One histidine on this target deserves the first look. It can hydrogen-bond, it offers a flat aromatic face, and it has a phenylalanine right beside it, so a binder can meet it with polar or greasy chemistry. The target is fructose-bisphosphate aldolase from Pseudomonas, possibly just one domain of it, and the binder is a small helical protein of 76 residues.

Target sequence: MTSGDRLHDKVLSYAHAEIQIILAGSANPQFHFDQLLRTLGAFVHCEIVTQDEADSILTEAKVALSVAVQNIDDLSRLSAVARSDEPDKT
Starting binder: MEEDEELEAEARRLIKRYFDLLIDLADVASGSPELRRKLSELFDLLGDQIEEYSSDHSPEFRRMFREVLRELRRDD

Predicted complex (target, then binder):
């Protein structure tokens, strides 16, 4: 296994862990998403990951963020809290 | 206002995880001049992000970031 392969594997493992933190409903999943988005851009620019890999990770992260926001919204409805700050654009 | 304290604590944790990643990558790249160049460019691009996120936490993280960048450039 080359050093380039280890570098690539560490970056993917980091991105996967961030997606899991978002999905688990961290206190602020938007912070994790925004940081991951910026970090992936730099990784692509430096050719550490491919654009296709970054696009796939971003898609998974968007799904995870959507799930996390929906769970927060559902809890707000059940606890009689006002609707969330991020509307769904229905 | 506990929400603001928890948001700040989470941001610190996120930045630390990010720094730990960058240090790990620099260590992996230490034996390869080509990878060191890539990481030197990566650290340069991310310097603005780190400055933006760590303005309140900045002395320790900025120092570590600069030391790692210096080592990437110095190790031939």
């Amino acid at each position: 296994m080359t050093s380039g392969d280890r570098l690539h594997d560490k970056v993917l493992s980091y991105a996967h862990a961030e997606i899991q933190i978002i999905l688990a409903g961290s206190a602020n999943p938007q912070f994790h998403f925004d940081q991951l988005l910026r970090t992936l851009g730099a990784f692509v620019h430096c050719e550490i990951v491919t654009q296709d890999e970054a696009d796939s990770i971003l898609t998974e992260a968007k799904v995870a963020l959507s799930v996390a926001v929906q769970n927060i919204d559902d809890l707000s409805r059940l606890s009689a809290v006002a609707r969330s700050d991020e509307p769904d654009k229905t | 206002m506990e929400e603001d304290e928890e948001l700040e604590a989470e941001a610190r944790r996120l930045i630390k995880r990010y720094f730990d990643l960058l240090i790990d990558l620099a260590d992996v790249a230490s034996g390869s001049p080509e990878l060191r160049r890539k990481l030197s460019e990566l650290f340069d691009l991310l310097g603005d992000q780190i400055e933006e996120y760590s303005s309140d936490h900045s002395p320790e993280f900025r120092r570590m970031f600069r030391e790692v960048l210096r080592e990437l450039r110095r190790d031939d």

The histidine is the target's His32. Around it the site is mixed: Phe31, Ala42, Phe43 and Cys46 are largely nonpolar, while Lys10, Glu18 and Arg38 carry charge. The binder covers it with helices 1 and 2. In the starting model, binder Glu10 hydrogen-bonds to target His32 and Ser26, and binder Asp24 forms a salt bridge with target Lys10.

Every structure here is a computer model, and every verdict on binding is judged from such models, not measured. Each mutant is compared with the working design, the best one so far.

## Mutant 1: position 42

Suppose Leu42→Phe were introduced into the binder. What would happen to its binding?

It would probably weaken, so the working design keeps Leu42. This helix 2 leucine packs against the target's Ala42, Phe43 and Cys46, a nonpolar patch that suits it. Phenylalanine is nonpolar too, but larger, and the extra bulk may be hard to fit. The mutant's model is too uncertain to show its contacts, so that stays a guess.

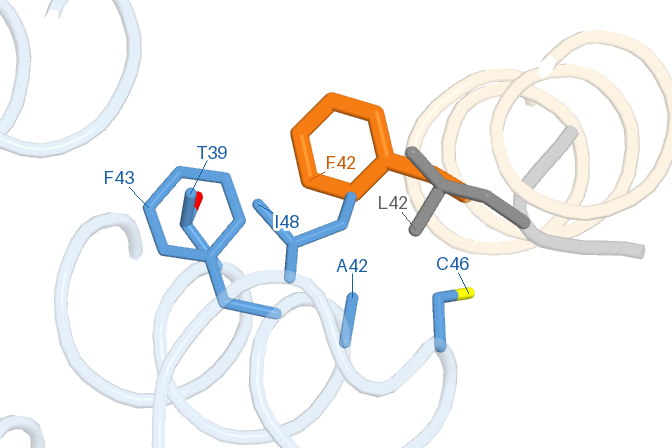
Binder Leu42→Phe beside target Thr39, Ala42, Phe43, Cys46 and Ile48, with the old side chain gray, the new one orange and the target's residues blue. These views use one predicted model apiece and draw its polar contacts as dashes; only those that persist from model to model count as bonds in the text.

## Mutant 2: positions 38 and 42

Is the pair Lys38→Gln and Leu42→Glu something I'd regret ordering, binding-wise?

Probably; predicted binding gets much worse, and neither replacement is kept. Lys38 hydrogen-bonds to the backbone of target Glu47, and Leu42 sits on the nonpolar patch. Glutamate would put a negative charge against that patch, a likely handicap. Still, the two changes come together and the model gives no reliable pose, so the blame can't be divided.

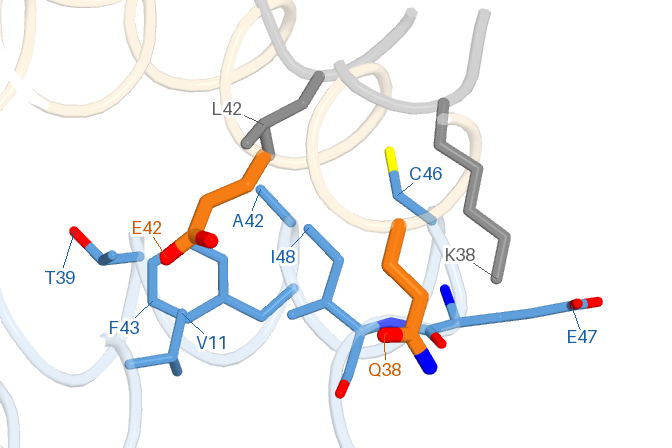
Binder Lys38→Gln and Leu42→Glu, laid onto the earlier design's pose, near target Val11, Thr39, Ala42, Phe43, Cys46, Glu47 and Ile48.

## Mutant 3: position 14

Would the Leu14→His variant bind the target weaker than the working design, or stronger?

Stronger, most likely, and by a wide margin; His14 joins the working design. Leu14, on helix 1, packs on target Phe31, His32 and Gln35. In the model, His14 still packs on Phe31 and His32, and it adds a hydrogen bond to target Glu18. A side chain both aromatic and polar plausibly suits this mixed spot better than a purely greasy one.

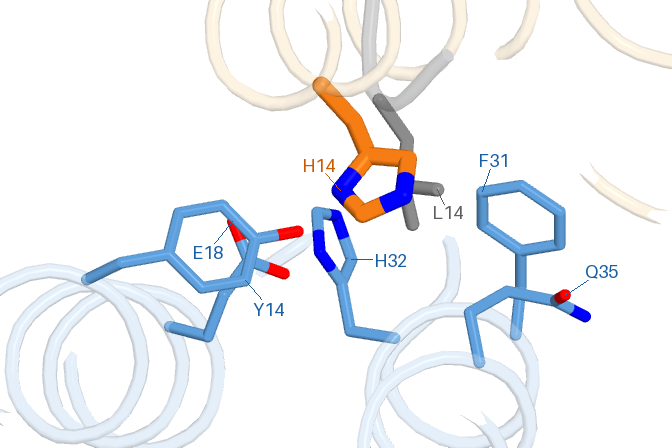
Binder Leu14→His among target Tyr14, Glu18, Phe31, His32 and Gln35.

## Mutant 4: positions 7 and 28

If Leu7→Tyr and Val28→Ile were made together, would you call the result a stronger or weaker binder?

Stronger, by prediction, and both replacements are carried forward. Both residues lie on helix 1. Tyr7 touches the same target residues as Leu7 did, Ala27 and Asn28. Ile28 likewise keeps Val28's neighbors: Ser3, Arg6, Leu7 and Lys10. Isoleucine is slightly larger than valine and may fill its spot better, but the contacts don't say which replacement helps.

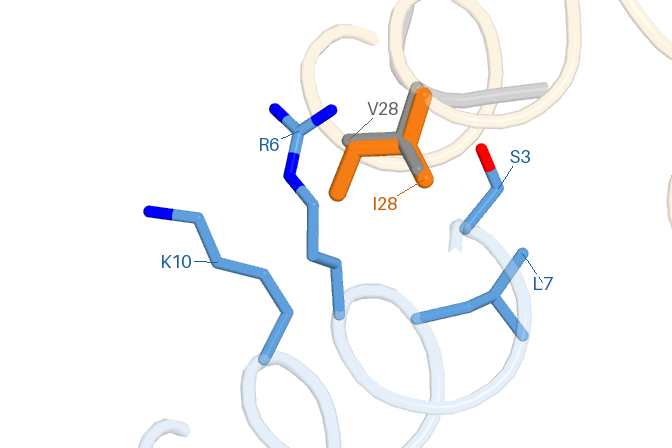
Binder Val28→Ile against target Ser3, Arg6, Leu7 and Lys10.

## Mutant 5: positions 49 and 68

Does combining Gln49→Trp with Val68→Ile do anything to binding at all?

Yes, it is predicted to weaken it badly, so both positions stay as they were. Gln49, on helix 2, hydrogen-bonds to target Gln35 and packs on target Arg38. Trp49 keeps both contacts and also packs on Gln35. Position 68, on helix 3, has no steady target contact before or after. The local contacts therefore don't explain the loss, though a bulky, mostly nonpolar ring may sit poorly among these polar neighbors.

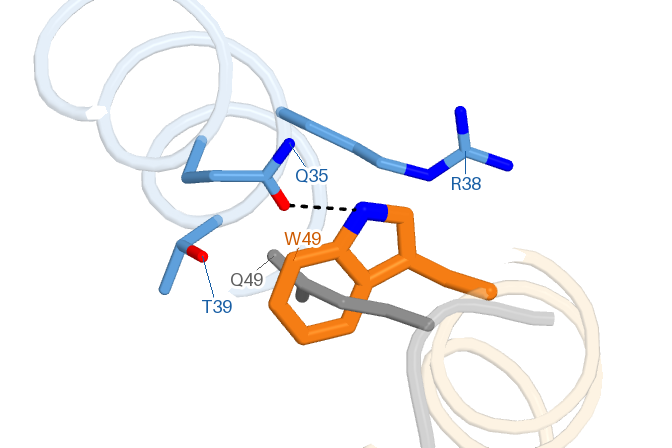
Binder Gln49→Trp near target Gln35, Arg38 and Thr39.

## Mutant 6: positions 35 and 45

Would you expect Leu35→Asp plus Leu45→Phe to destabilise the binder–target complex?

Yes, the complex is likely destabilised, and strongly; neither replacement is kept. Leu35 packs on target Ser3 and Gly4. Asp35 packs on Ser3 and Leu7 and hydrogen-bonds to the backbone of Gly4. Phe45 holds on to Leu45's neighbors, target Ala42 and His45. Elsewhere, binder Lys38 and Glu41 lose their hydrogen bonds to the target. A charge placed beside Leu7 may cost something, but this pair can't show which change does the damage.

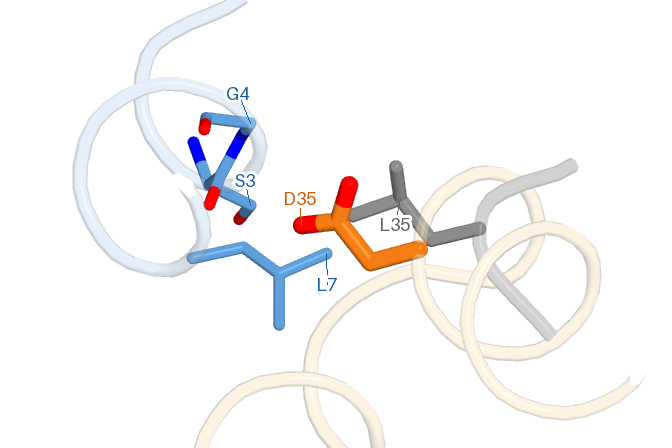
Binder Leu35→Asp beside target Ser3, Gly4 and Leu7.

## Mutant 7: position 41

Suppose Glu41→Lys were introduced into the binder. What would happen to its binding?

Probably little change at all, and the working design keeps Glu41. This helix 2 glutamate hydrogen-bonds to target His45 and packs on target Cys46. Lys41 gives up the hydrogen bond but still packs on Cys46. Even a reversed charge is tolerated in the prediction, so that hydrogen bond perhaps contributes little.

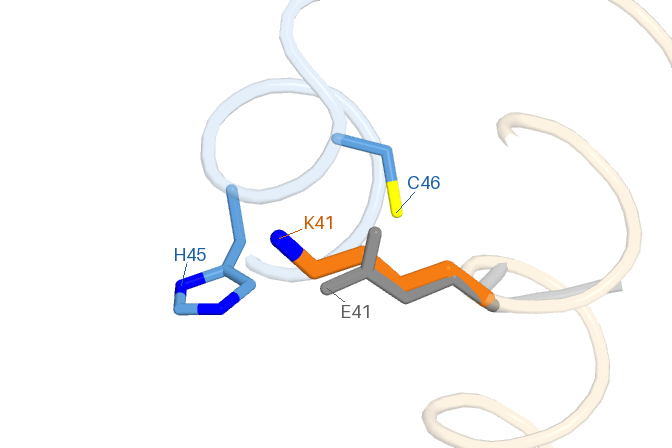
Binder Glu41→Lys near target His45 and Cys46.

## Mutant 8: position 45

Is Leu45→Phe, on its own, something I'd regret ordering?

Probably; predicted binding gets much worse, and Leu45 stays. With no partner change, the harm now belongs to this replacement. The modelled contacts look the same, since both side chains pack on target Ala42 and His45, though binder Leu39 loses its contact with target Leu7. Phenylalanine's greater bulk may strain the packing here, even while it touches the same residues.

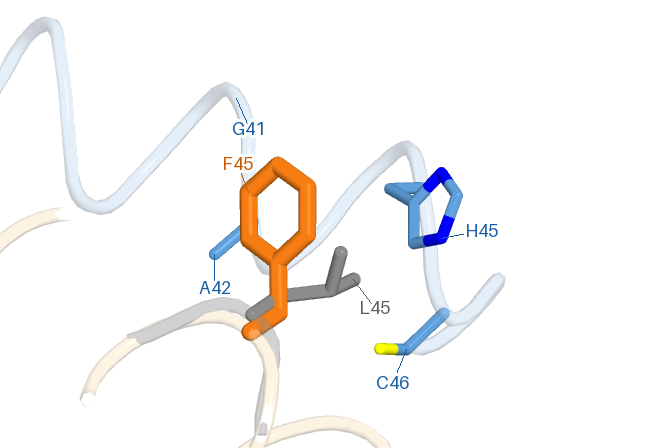
Binder Leu45→Phe beside target Gly41, Ala42, His45 and Cys46.

## Mutant 9: position 49

Would the Gln49→Trp variant, without any partner, bind the target weaker than the working design, or stronger?

Weaker, most likely, and by a lot, so Gln49 remains. Again Trp49 keeps the hydrogen bond to target Gln35 and the packing on Arg38, and adds packing on Gln35. Yet helix 1 loses contacts, including that of binder Asp24 with target Lys10. Size and greasiness beside polar residues remain the likeliest objection; more contact at one position need not mean a better interface.

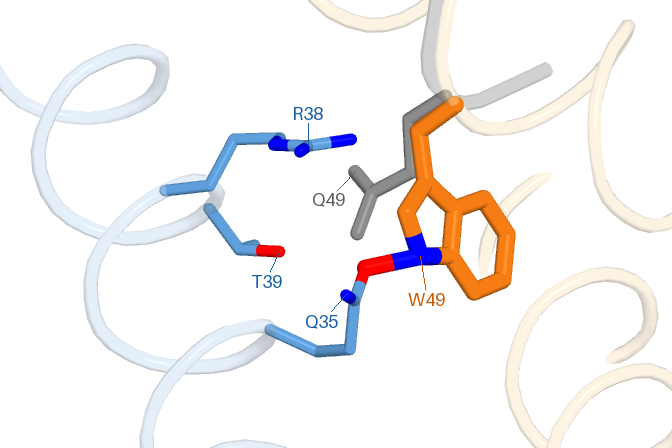
Binder Gln49→Trp, made alone, near target Gln35, Arg38 and Thr39.

## Mutant 10: positions 45 and 49

If Leu45→Phe and Gln49→Trp were made together, would you call the result a stronger or weaker binder?

Weaker, by a large predicted margin, and the working design stands. Each replacement is harmful alone, and together they offer no rescue. Phe45 now packs only on target Ala42, without His45, while Trp49 keeps its contacts with Gln35 and Arg38. Binder His14 also loses its hydrogen bond to target Glu18. Two larger rings on the same helix may simply ask for too much room.

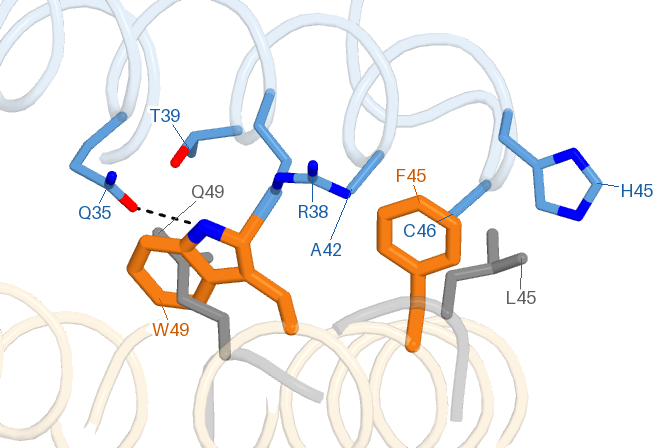
Binder Leu45→Phe and Gln49→Trp near target Gln35, Arg38, Thr39, Ala42, His45 and Cys46.

## Mutant 11: positions 21 and 35

Does pairing Leu21→Trp with Leu35→Ala do anything to binding at all?

Yes, it is predicted to weaken it, and both leucines stay. Leu21, on helix 1, packs on target Lys10 and Tyr14. Trp21 reaches further, to Val11 and Phe43, and hydrogen-bonds to the backbone of Lys10. Ala35 keeps target Ser3 but loses Gly4. The smaller alanine may give up useful nonpolar contact, though the pair doesn't reveal which change matters.

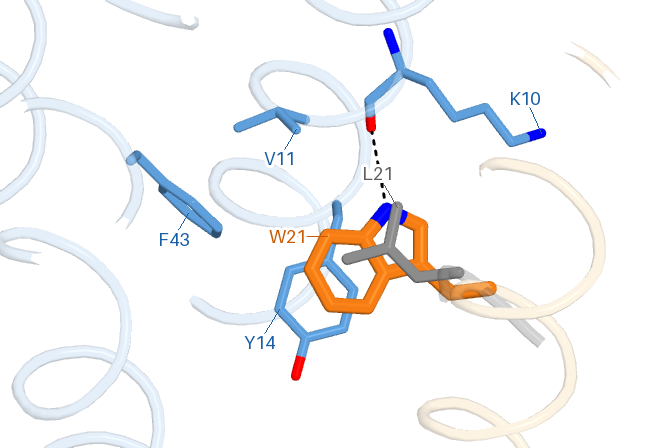
Binder Leu21→Trp among target Lys10, Val11, Tyr14 and Phe43.

## Mutant 12: positions 15 and 46

Would you expect Ile15→Phe plus Leu46→Phe to destabilise the binder–target complex?

No, the complex is likely stabilised, and both replacements enter the working design. Ile15, on helix 1, has no steady target contact; Phe15 packs on target Gln35. Position 46 goes the other way: Leu46 packs on target Thr39 and Ala42, while Phe46 has no steady contact. Nearby, binder Tyr18 gains packing on target Tyr14 and Phe43. The larger aromatic surface at position 15 may help, but the two changes are never separated.

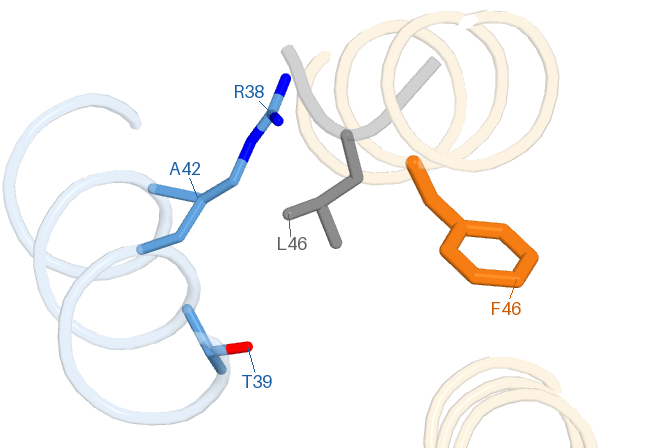
Binder Leu46→Phe near target Arg38, Thr39 and Ala42.

## Mutant 13: positions 49 and 54

Suppose Gln49→Trp and Ser54→Lys were introduced into the updated binder. What would happen to its binding?

It would probably weaken, and neither replacement is kept. This time Trp49 loses the hydrogen bond to target Gln35 and packs on Arg38, Thr39 and Ala42. Position 54, in a loop, has no steady target contact with either residue. Losing a polar partner for Gln35 could contribute, but the pair leaves the shares unsettled.

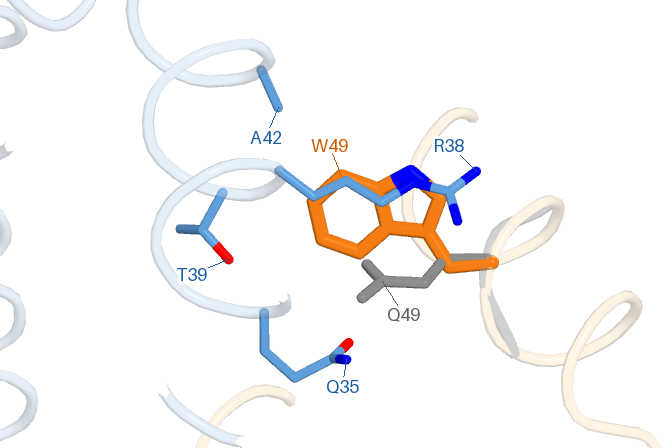
Binder Gln49→Trp near target Gln35, Arg38, Thr39 and Ala42.

## Mutant 14: positions 41 and 49

Is Glu41→Lys together with Gln49→Trp something I'd regret ordering?

Probably; predicted binding gets much worse, and the working design is unchanged. Lys41 keeps target Cys46 but loses both the hydrogen bond to His45 and the packing on it. Trp49 keeps only Arg38, without the hydrogen bond to Gln35. Lysine at 41 was neutral by itself earlier, so the tryptophan is the likelier culprit, though the background has since changed.

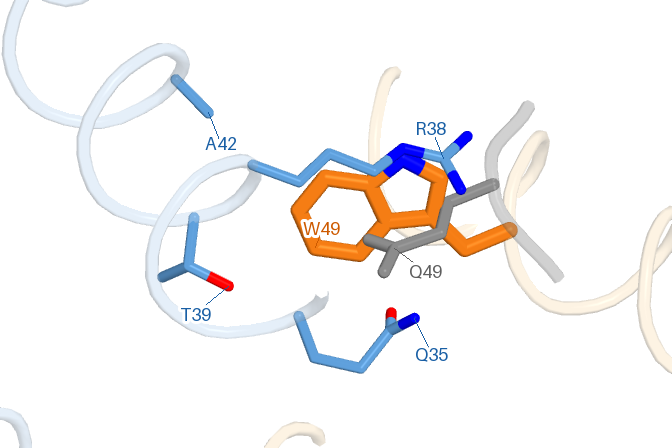
Binder Gln49→Trp, from the mutant that also carries Glu41→Lys, near target Gln35, Arg38, Thr39 and Ala42.

## Mutant 15: position 49

Would Gln49→Trp alone, now in the updated binder, bind the target weaker than the working design, or stronger?

Weaker, most likely, again by a wide margin, and Gln49 stays. Trp49 keeps the hydrogen bond to target Gln35 and packs on Gln35 and Arg38, but binder Phe15 loses its contact with Gln35. The large ring may be crowding its surroundings; its own contacts show no obvious fault.

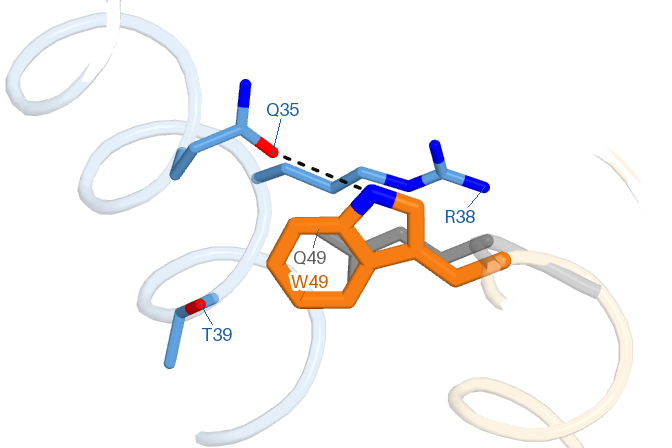
Binder Gln49→Trp, made alone in the updated design, near target Gln35, Arg38 and Thr39.

## Mutant 16: positions 45 and 49

If Leu45→Phe and Gln49→Trp were both made in the updated binder, would you call the result a stronger or weaker binder?

Weaker, and heavily so by prediction; both original residues stay. Phe45 packs on target Ala42, just as Leu45 does. Trp49 packs on Gln35 and Arg38 but loses the hydrogen bond to Gln35. Binder Phe15 and Lys38 also lose packing on the target. Added bulk at both positions is again the simplest suspect.

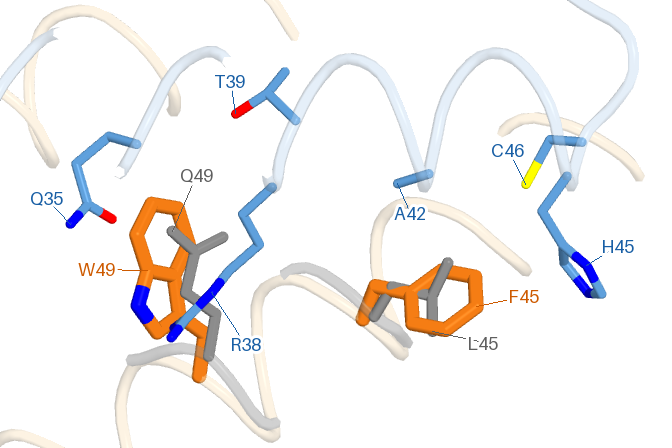
Binder Leu45→Phe and Gln49→Trp in the updated design, near target Gln35, Arg38, Thr39, Ala42, His45 and Cys46.

## The best design

The best design is the working design from mutant 12. It carries Leu7→Tyr, Leu14→His, Ile15→Phe, Val28→Ile and Leu46→Phe, and is predicted to bind far better than the start.

Final binder: MEEDEEYEAEARRHFKRYFDLLIDLADIASGSPELRRKLSELFDLFGDQIEEYSSDHSPEFRRMFREVLRELRRDD

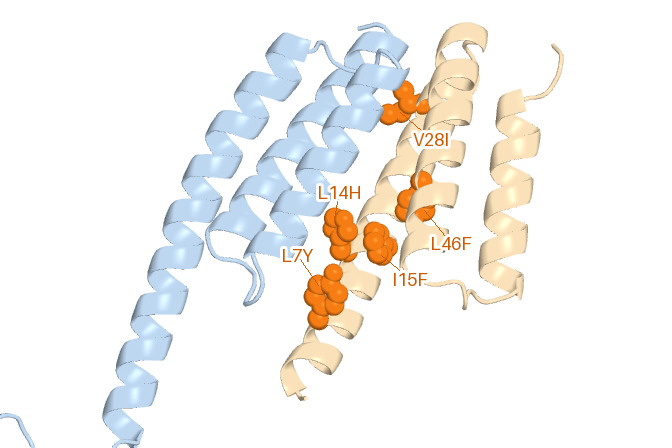
The whole final complex, target pale blue and binder pale orange, with the side chains that differ from the start as orange spheres.

## What this target wants from a binder

On helix 1, the predictions favor histidine at position 14, the clearest single gain. It packs on target Phe31, His32 and Gln35. Its hydrogen bond to Glu18 is absent from the final model, so that bond may not be the whole reason. Tyrosine at 7 with isoleucine at 28, and phenylalanine at 15 with phenylalanine at 46, are favored as pairs; no single member has earned the credit. The model also keeps charge matched to charge: binder Asp24 with target Lys10, and binder Arg17 with target Glu18. Those two went untested.

On helix 2, keep leucine at 42 and 45, facing the nonpolar ground around target Ala42. Phenylalanine is predicted to hurt at both. Leucine at 35 looks sensible too, but aspartate and alanine were tried there only alongside other changes. Position 41 is forgiving: glutamate and lysine come out about equal when nothing else changes.

Above all, keep glutamine at 49, where it meets target Gln35 and Arg38. Tryptophan is predicted to weaken binding in every mutant that carries it, including both where it stands alone. It often keeps the old contacts or adds to them, so judge a replacement by the whole interface, not by how much one side chain touches.